# Side-chain changes in a nanobody designed against a bacterial NUDIX hydrolase

The starting design is a 122-residue nanobody (VHH), numbered sequentially, that lies against a bacterial NUDIX hydrolase with both its loops and its framework. All structures and binding effects here are computed, not measured.

Target: MNPPPVAAAPSATLVLLRDAPKGVEVLLVRRNRRLDFHGGAWVFPGGRIDDADRASGVGELDAARRAAVRELQEEAGLTVDPEPLLHVSTWTTPEIAPKRFRTLFFVARGDGAVQVDGGEIHDHRWIAPRVALEQQIAGELELPPPQHVTLLMIEPFASVDDVLDSVRASEPIDFTPRFVRSAGDPVCLYEGDAGYETGVLDAPGARHRLWLSAPQWRYERS

Starting design: QVQLVESGGGSVQPGGSLRLSCVVSGYTVSDFIVGWFRQVPGKGLEWVSGIIAEDGETYYADSVKGRFTISQDNAKNTVYLQMNSLKPEDTAMYYCAAQFSYSESDYWLFYWGKGTQVTVSS

A model of the two together, with the target as the first chain:
Amino acid sequence: MNPPPVAAAPSATLVLLRDAPKGVEVLLVRRNRRLDFHGGAWVFPGGRIDDADRASGVGELDAARRAAVRELQEEAGLTVDPEPLLHVSTWTTPEIAPKRFRTLFFVARGDGAVQVDGGEIHDHRWIAPRVALEQQIAGELELPPPQHVTLLMIEPFASVDDVLDSVRASEPIDFTPRFVRSAGDPVCLYEGDAGYETGVLDAPGARHRLWLSAPQWRYERS
Amino acid sequence: QVQLVESGGGSVQPGGSLRLSCVVSGYTVSDFIVGWFRQVPGKGLEWVSGIIAEDGETYYADSVKGRFTISQDNAKNTVYLQMNSLKPEDTAMYYCAAQFSYSESDYWLFYWGKGTQVTVSS
């Protein structure tokens, strides 16, 4: 029997998109890791929702937009308006984790010269989703599951407008991973998967899962 | 590349003891939250124990409290699970898993070991 889940702290993440000659690019930043870390995770800008983000009694979604914009400014030196931010997904740390976050992911258009903060963030890149995914397969770049799945969702689109139109036409997607093992490989099950409640991978029905198989992860949603 | 390797599994009689090790390479263990999980064939994963390596805080499932002790040795980049008073129902494949402990965006990056078998039988 697992312990009761700890409360998940609210957080916000911003998938900043720009048009480029070969399609859509996203902004990734590399967080400063302690000594000897060389291949660091590349992530979207983001962080916790602060009390200041909740000022004036705004709702949680608007507070999350304010936090995403504030974190973008702090980490990358870029500014966007919070109103156009579109909620695309919510990622909640697994129930079994001793520290948990519930993170709202937003997409928005933006560009400009990035200036990383030098403390928490040491590097940045604007990158096409396909290129990032190929670099992950090659072992040249490490992407956590939210970044991986989000890049897969953006990759088919040729323009930022097409991404934004797709997100507007959709409901935000929930991701609270439950882990299982299959023939030595871990699998993340997400809400809606036929095996989500039981952990049974072969259960017939809908799929919503991420196979964490090297070298190429496989995401299923049906 | 971060890797986790479990060892120390084996067969013991009821009431016996084993110590599992999870050796981390490619990064320092002190930045992780490390957990032990177990799986009986045909069932889902069961969380067993965890440690926040930065501050040493430990957690246990009710089924193992008082019998199992999780600990760390940062000089060896290793987390241990001392399993005492073993019961047949502790028979499972045991896995260690790690996630970063210090950044909100890093709580999604999990590393898993291959597992080590523990069998408790007469």
């Amino acid at each position: 029997m697992n312990p009761p889940p700890v409360a998940a702290a609210p957080s916000a993440t911003l998938v900043l998109l720009r048009d480029a000659p070969k399609g859509v690019e996203v902004l990734l930043v590399r967080r400063n890791r302690r000594l000897d870390f060389h291949g660091g995770a590349w992530v979207f800008p983001g962080g916790r929702i602060d009390d200041a983000d909740r000022a004036s009694g705004v709702g949680e979604l608007d507070a999350a937009r304010r936090a995403a914009v504030r974190e973008l400014q702090e980490e990358a030196g870029l500014t966007v308006d919070p109103e156009p931010l579109l909620h695309v997904s919510t990622w909640t740390t697994p129930e079994i984790a001793p520290k948990r976050f519930r993170t709202l992911f937003f997409v928005a258009r933006g560009d400009g010269a990035v200036q990383v903060d030098g403390g928490e963030i040491h590097d940045h890149r604007w990158i096409a989703p396909r290129v990032a995914l190929e670099q992950q397969i090659a072992g040249e770049l490490e992407l956590p599951p939210p970044q991986h799945v989000t890049l897969l969702m953006i990759e088919p689109f040729a323009s930022v407008d097409d991404v934004l139109d797709s997100v507007r036409a959709s409901e935000p997607i929930d991701f609270t991973p439950r882990f299982v093992r299959s023939a030595g490989d871990p699998v993340c099950l997400y809400e809606g998967d036929a095996g989500y409640e039981t952990g049974v991978l072969d259960a017939p029905g809908a799929r919503h899962r991420l196979w964490l198989s090297a070298p190429q992860w496989r995401y299923e949603r049906s | 590349q971060v890797q986790l390797v479990e060892s120390g599994g084996g067969s013991v009689q009821p009431g016996g003891s084993l110590r599992l090790s999870c050796v981390v390479s490619g990064y320092t263990v002190s930045d992780f939250i490390v957990g032990w999980f177990r799986q009986v064939p045909g069932k889902g994963l069961e969380w067993v124990s965890g440690i926040i390596a930065e501050d040493g805080e430990t957690y246990y499932a009710d089924s193992v409290k008082g019998r199992f002790t999780i600990s760390q040795d940062n000089a060896k980049n290793t987390v241990y699970l001392q399993m005492n008073s073993l019961k047949p129902e502790d028979t499972a494949m045991y896995y260690c898993a790690a996630q970063f402990s210090y950044s909100e965006s890093d709580y999604w990056l999990f590393y898993w070991g291959k597992g080590t078998q523990v069998t408790v039988s007469s």

The binder's CDR3 reaches target Arg31, Trp91 to Pro94, Phe101 and Glu142. CDR1 meets target Arg34, both CDR1 and CDR2 rest on target Pro98, and the framework covers target Phe179 to Arg181. Each design modifies the working design, the best so far, which begins as this sequence.

## 1. F100P and Y107A

If F100P and Y107A are applied, predicted binding stays about flat. Binder position 100 loses its packing on target Arg33, while Ala107 keeps target Phe101 but gives up Thr93 and Lys99. The two rings seem dispensable, unless the effects offset each other. Neither change is kept.

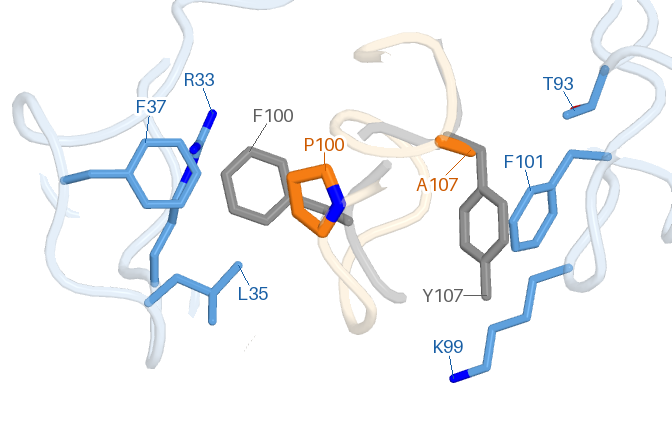
Y107A and F100P near target Arg33, Thr93, Lys99 and Phe101, with old side chains gray, new ones orange and target residues blue. Dashes in these pictures mark polar contacts in a single prediction; the text follows the consensus of the predictions, so the two can differ.

## 2. I33V, S101G and S103G

The computed verdict on I33V, S101G and S103G is essentially unchanged binding. In CDR1, the shorter Val33 retains target Pro98 but not Lys99. The two CDR3 serines only graze the target, so glycine probably costs little there. The working design stands.

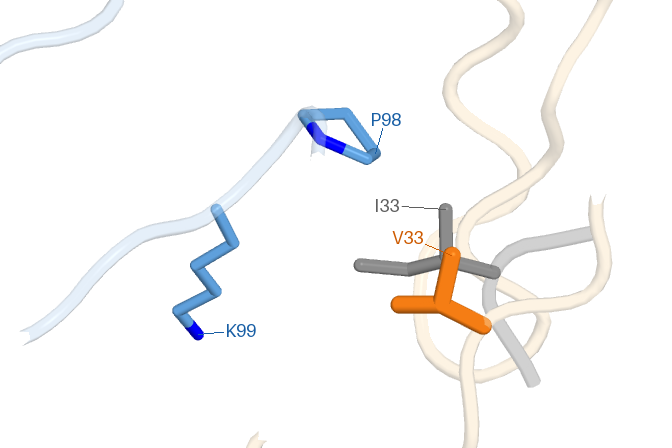
I33V beside target Pro98 and Lys99.

## 3. Y107A and L109N

With Y107A and L109N, predicted binding goes up. Ala107 again keeps only target Phe101. Leu109 packs on target Glu142 and Pro144, whereas Asn109 hydrogen-bonds to Glu142 and still meets Pro144. An amide plausibly suits a carboxylate better than a hydrocarbon does, although neither change is tested alone. Both are carried forward.

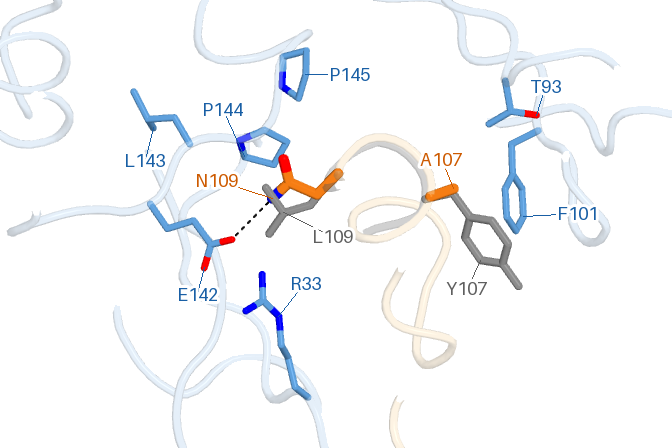
L109N and Y107A with target Thr93, Phe101, Glu142 and Pro144.

## 4. S30I

On this prediction, S30I makes binding scarcely different. Serine and isoleucine at this CDR1 position both merely brush target Arg34, so the added hydrophobic bulk apparently has little to pack against. The change is set aside.

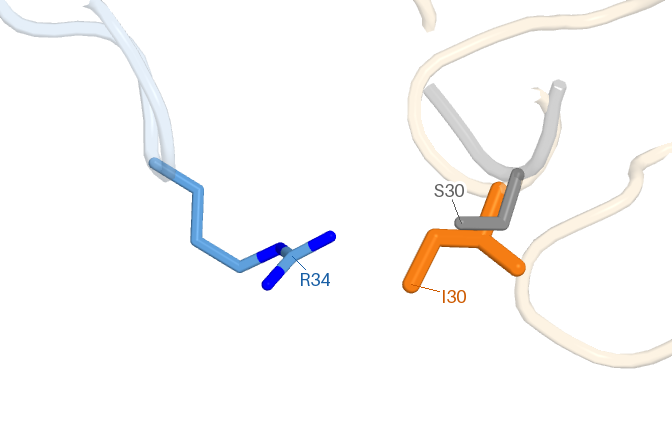
S30I near target Arg34.

## 5. Y111D

The model suggests that Y111D leaves affinity far lower than before. Tyr111 in CDR3 hydrogen-bonds to target Glu142, but Asp111 holds no lasting contact and the binder shifts. Aspartate is shorter and may also be repelled by the glutamate. Tyr111 stays.

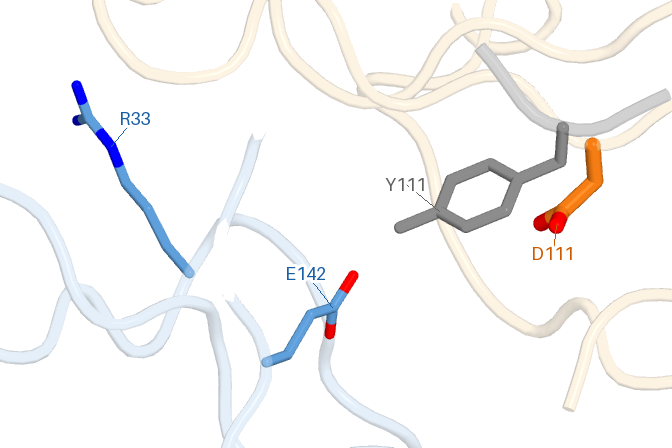
Y111D with target Arg33 and Glu142.

## 6. S30I, Q99Y and W108F

The expectation is that S30I, Q99Y and W108F strengthen binding. Binder Gln99 hardly reaches the target, whereas Tyr99 packs on target Ala97 and Pro98 and hydrogen-bonds to the Lys99 backbone. Phe108 keeps the tryptophan's contacts with target Trp91, Thr92, Thr93 and Pro146, and adds Phe101.

Ile30 makes no persistent contact and is neutral alone, so the gain probably comes from one or both CDR3 rings. All three changes enter the working design.

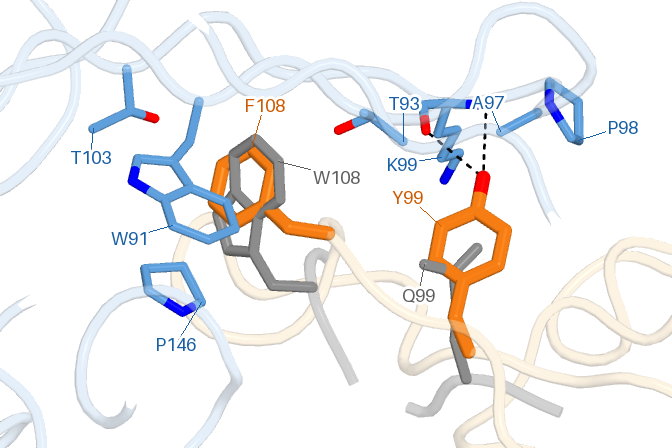
W108F and Q99Y among target Trp91, Thr93, Ala97, Pro98, Lys99 and Pro146.

## 7. T28F and D31I

If T28F and D31I are applied, predicted binding falls sharply. Phe28 skims target Arg34 to Asp36, where threonine has no stable contact, and Ile31 loses the aspartate's light touch on Arg34. Removing an acid near an arginine may hurt, but these faint CDR1 contacts do not explain so large a drop. Both changes are dropped.

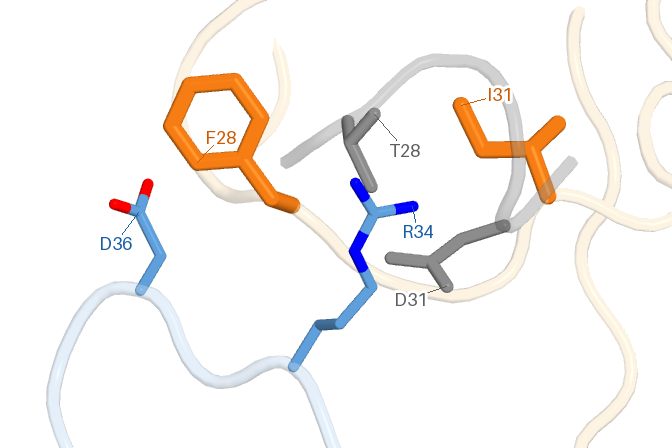
T28F and D31I near target Arg34 and Asp36, with the old binder laid onto the new pose.

## 8. N109T and F110E

The computed verdict on N109T and F110E is greatly reduced binding. Asn109, now packed on target Pro145, gives way to a threonine that only grazes Glu142 and Pro144. Phe110 spans target Pro94, Ile96 and Phe179, while Glu110 keeps just Phe179. A charge on this nonpolar patch is a likely cost, though threonine may contribute. The working design stands.

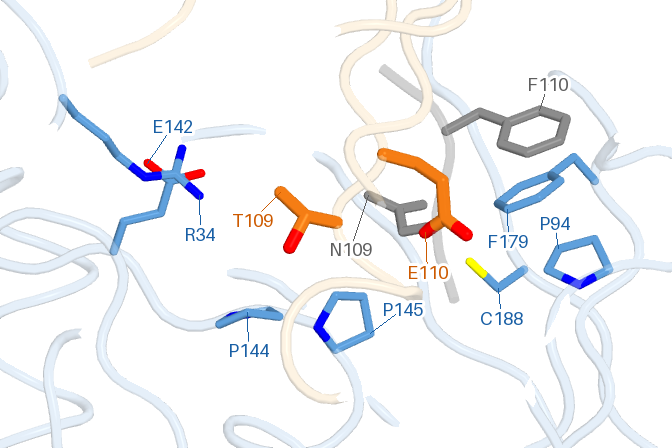
F110E and N109T with target Pro94, Glu142, Pro144, Pro145 and Phe179.

## 9. F100Y and E104D

With F100Y and E104D, predicted binding goes down. Binder position 100 trades target Arg33 for Leu35. The shorter Asp104 keeps target Ser11 and Phe101 but no longer reaches Gly47. Either change could be responsible, and neither is kept.

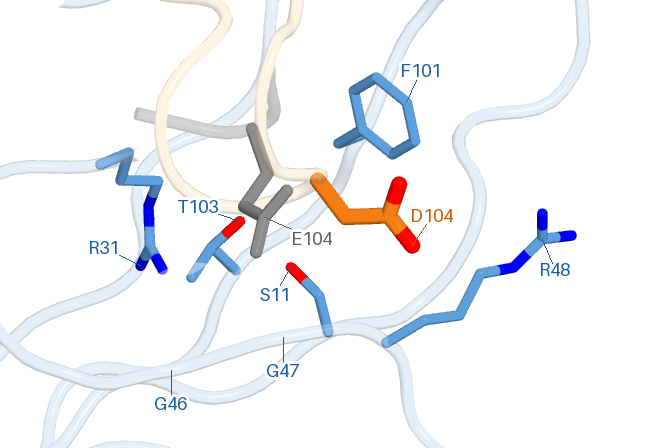
E104D with target Ser11, Gly47 and Phe101.

## 10. Y111L

On this prediction, Y111L makes binding much weaker. Leucine cannot replace the tyrosine's hydrogen bond to target Glu142 and finds no lasting contact, and the binder shifts. Since a neutral replacement fares as poorly as aspartate, losing the tyrosine probably matters more than charge repulsion. Tyr111 remains.

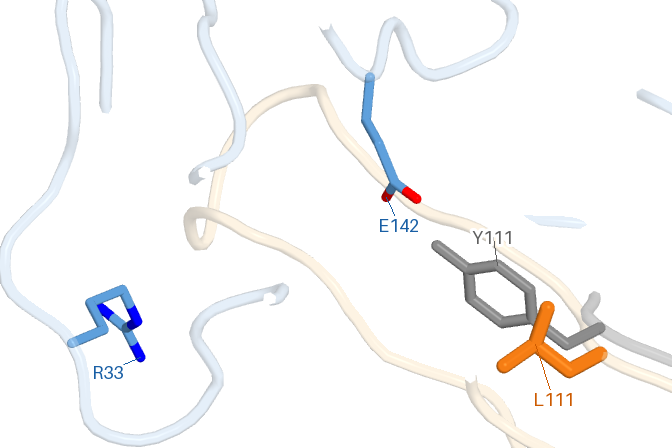
Y111L beside target Arg33 and Glu142.

## 11. A107N

The model suggests that A107N leaves affinity lower than before. Asn107 still packs on target Phe101 but loses the backbone hydrogen bond to Thr93, and binder Phe108 and Phe110 lose target Phe101 and Ile96, respectively. The amide may unsettle this stretch of CDR3. Size alone is a doubtful explanation, since the starting design accommodates tyrosine. Ala107 stays.

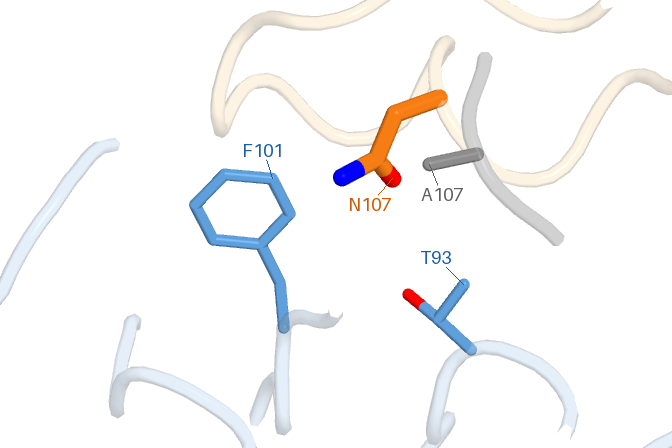
A107N with target Thr93 and Phe101.

## 12. Y99D and F108H

Y99D and F108H are expected to weaken binding severely. Asp99 loses the tyrosine's hold on target Ala97 to Lys99, His108 keeps only target Thr93 and Pro146, and the binder moves. Both sites appear to prefer larger, less polar side chains, though the effects cannot be separated. Both changes are discarded.

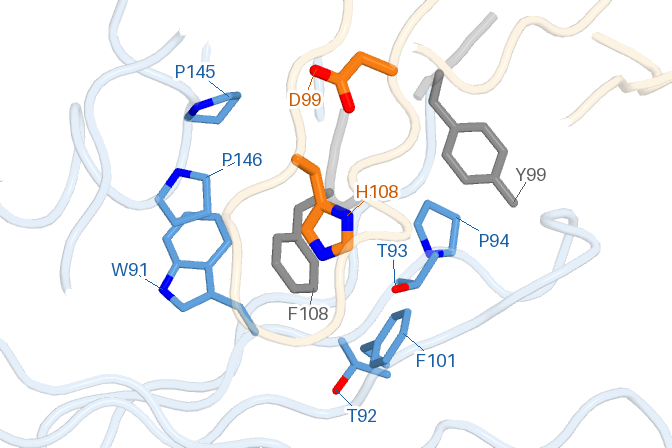
F108H and Y99D near target Trp91, Thr92, Thr93, Phe101 and Pro146.

## 13. I52F and S103L

If I52F and S103L are applied, predicted binding drops steeply. In CDR2, Phe52 packs on target Pro98 as isoleucine does. Leu103 skims target Arg31, Arg33 and Glu120, where serine skims Phe101. The binder shifts, perhaps to fit the added bulk, but the contacts identify no clear cause. The working design stands.

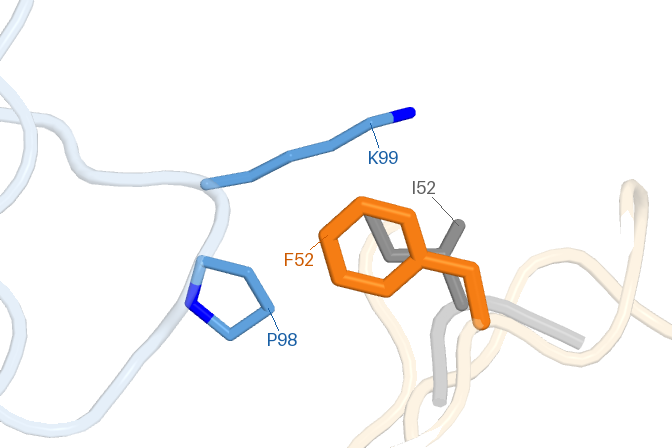
I52F beside target Pro98 and Lys99.

## 14. D31I and Y99L

The computed verdict on D31I and Y99L is much reduced binding. Ile31 again loses touch with target Arg34. Leu99 only brushes target Thr93, giving up the tyrosine's packing and hydrogen bond, and the pose changes. Hydrophobicity alone may not suffice at binder position 99, but D31I also appears in the poorly predicted design 7. Neither change is kept.

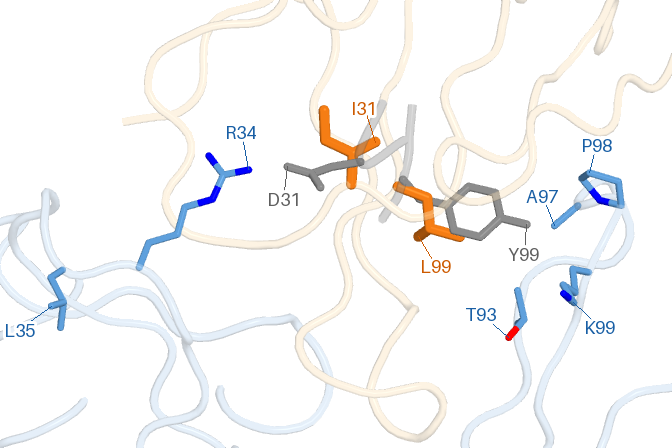
Y99L and D31I with target Arg34, Thr93, Ala97, Pro98 and Lys99.

## 15. Y99F, D106S and F110N

With Y99F, D106S and F110N, predicted binding declines. Phe99 lacks the tyrosine's hydroxyl and holds no stable contact. Ser106 exchanges a salt bridge to target Arg33 for packing on Pro144, and Asn110 leaves target Pro94, Ile96 and Phe179. Any of these losses could matter, and all three changes are dropped.

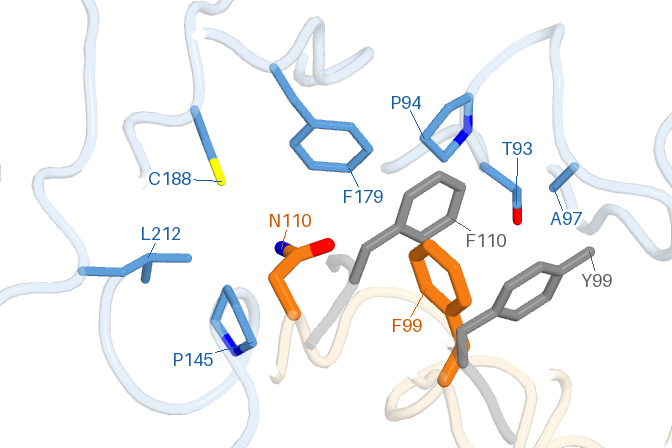
F110N and Y99F near target Pro94, Ala97, Pro145 and Phe179.

## 16. E104V

On this prediction, E104V makes binding stronger. Val104 keeps the glutamate's packing on target Ser11, Gly47 and Phe101, and adds Thr103. Glu104 forms no salt bridge here, so valine plausibly fills the site without the cost of burying a charge. Design 9, which keeps an acid, is consistent with that reading. E104V is carried forward.

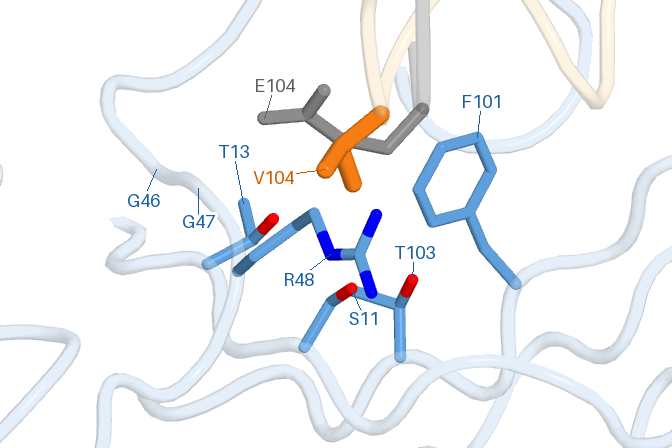
E104V among target Ser11, Gly47, Phe101 and Thr103.

## 17. D31W, I33Y and S105I

The model suggests that D31W, I33Y and S105I leave affinity far lower than before. Trp31 forfeits the salt bridge that Asp31 now makes with target Arg34, and Tyr33 keeps target Pro98 but loses Lys99. Ile105 adds target Arg31 and Gly46 to the serine's Val43 contact. Binder Tyr27 also loses its hydrogen bonds, so a disturbed CDR1 may outweigh the extra packing. None of the changes is kept.

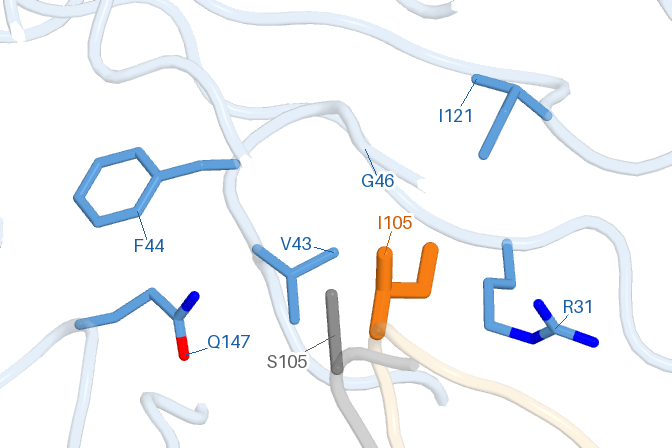
S105I with target Arg31, Val43 and Gly46.

## The final design and what the target favors

Design 16 is the best overall and is predicted to bind far better than the start. It carries S30I, Q99Y, E104V, Y107A, W108F and L109N, and its modelled interface is confident.

Final design: QVQLVESGGGSVQPGGSLRLSCVVSGYTVIDFIVGWFRQVPGKGLEWVSGIIAEDGETYYADSVKGRFTISQDNAKNTVYLQMNSLKPEDTAMYYCAAYFSYSVSDAFNFYWGKGTQVTVSS

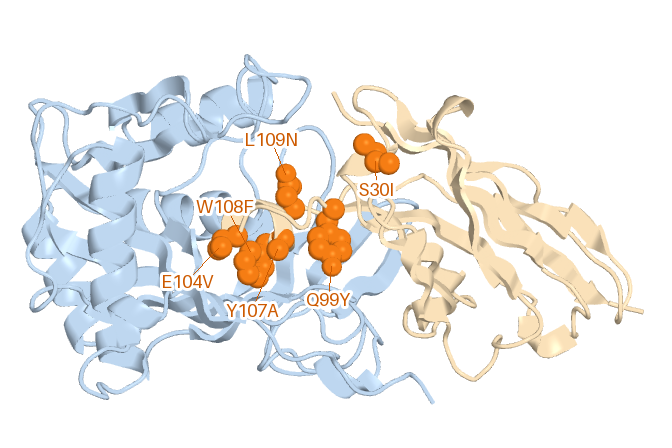
The final complex, with the target pale blue, the binder pale orange and side chains that differ from the start as orange spheres.

The predictions favor a CDR3 that pairs nonpolar packing with well-placed hydrogen bonds. The clearest evidence comes from single changes: binder position 111 prefers tyrosine against target Glu142, position 104 prefers valine to glutamate beside target Phe101, and position 107 prefers alanine to asparagine.

Combined changes point less firmly to binder Tyr99 at the target Lys99 backbone, Phe108 on the Trp91 to Thr93 strand, Asn109 at Glu142, and Phe110 over Pro94 and Phe179. They also favor keeping binder Asp31 and Asp106 opposite target Arg34 and Arg33. Position 30 appears indifferent to serine or isoleucine, and the framework contact around target Phe179 and Arg181 is never changed directly.

The predictions argue against replacing binder Tyr99 or Tyr111, placing polar side chains at 108 or 110, and removing the acid at 31. Designs that add bulk at 33 and 105, or at 52 and 103, are also disfavored, although no single change can be blamed.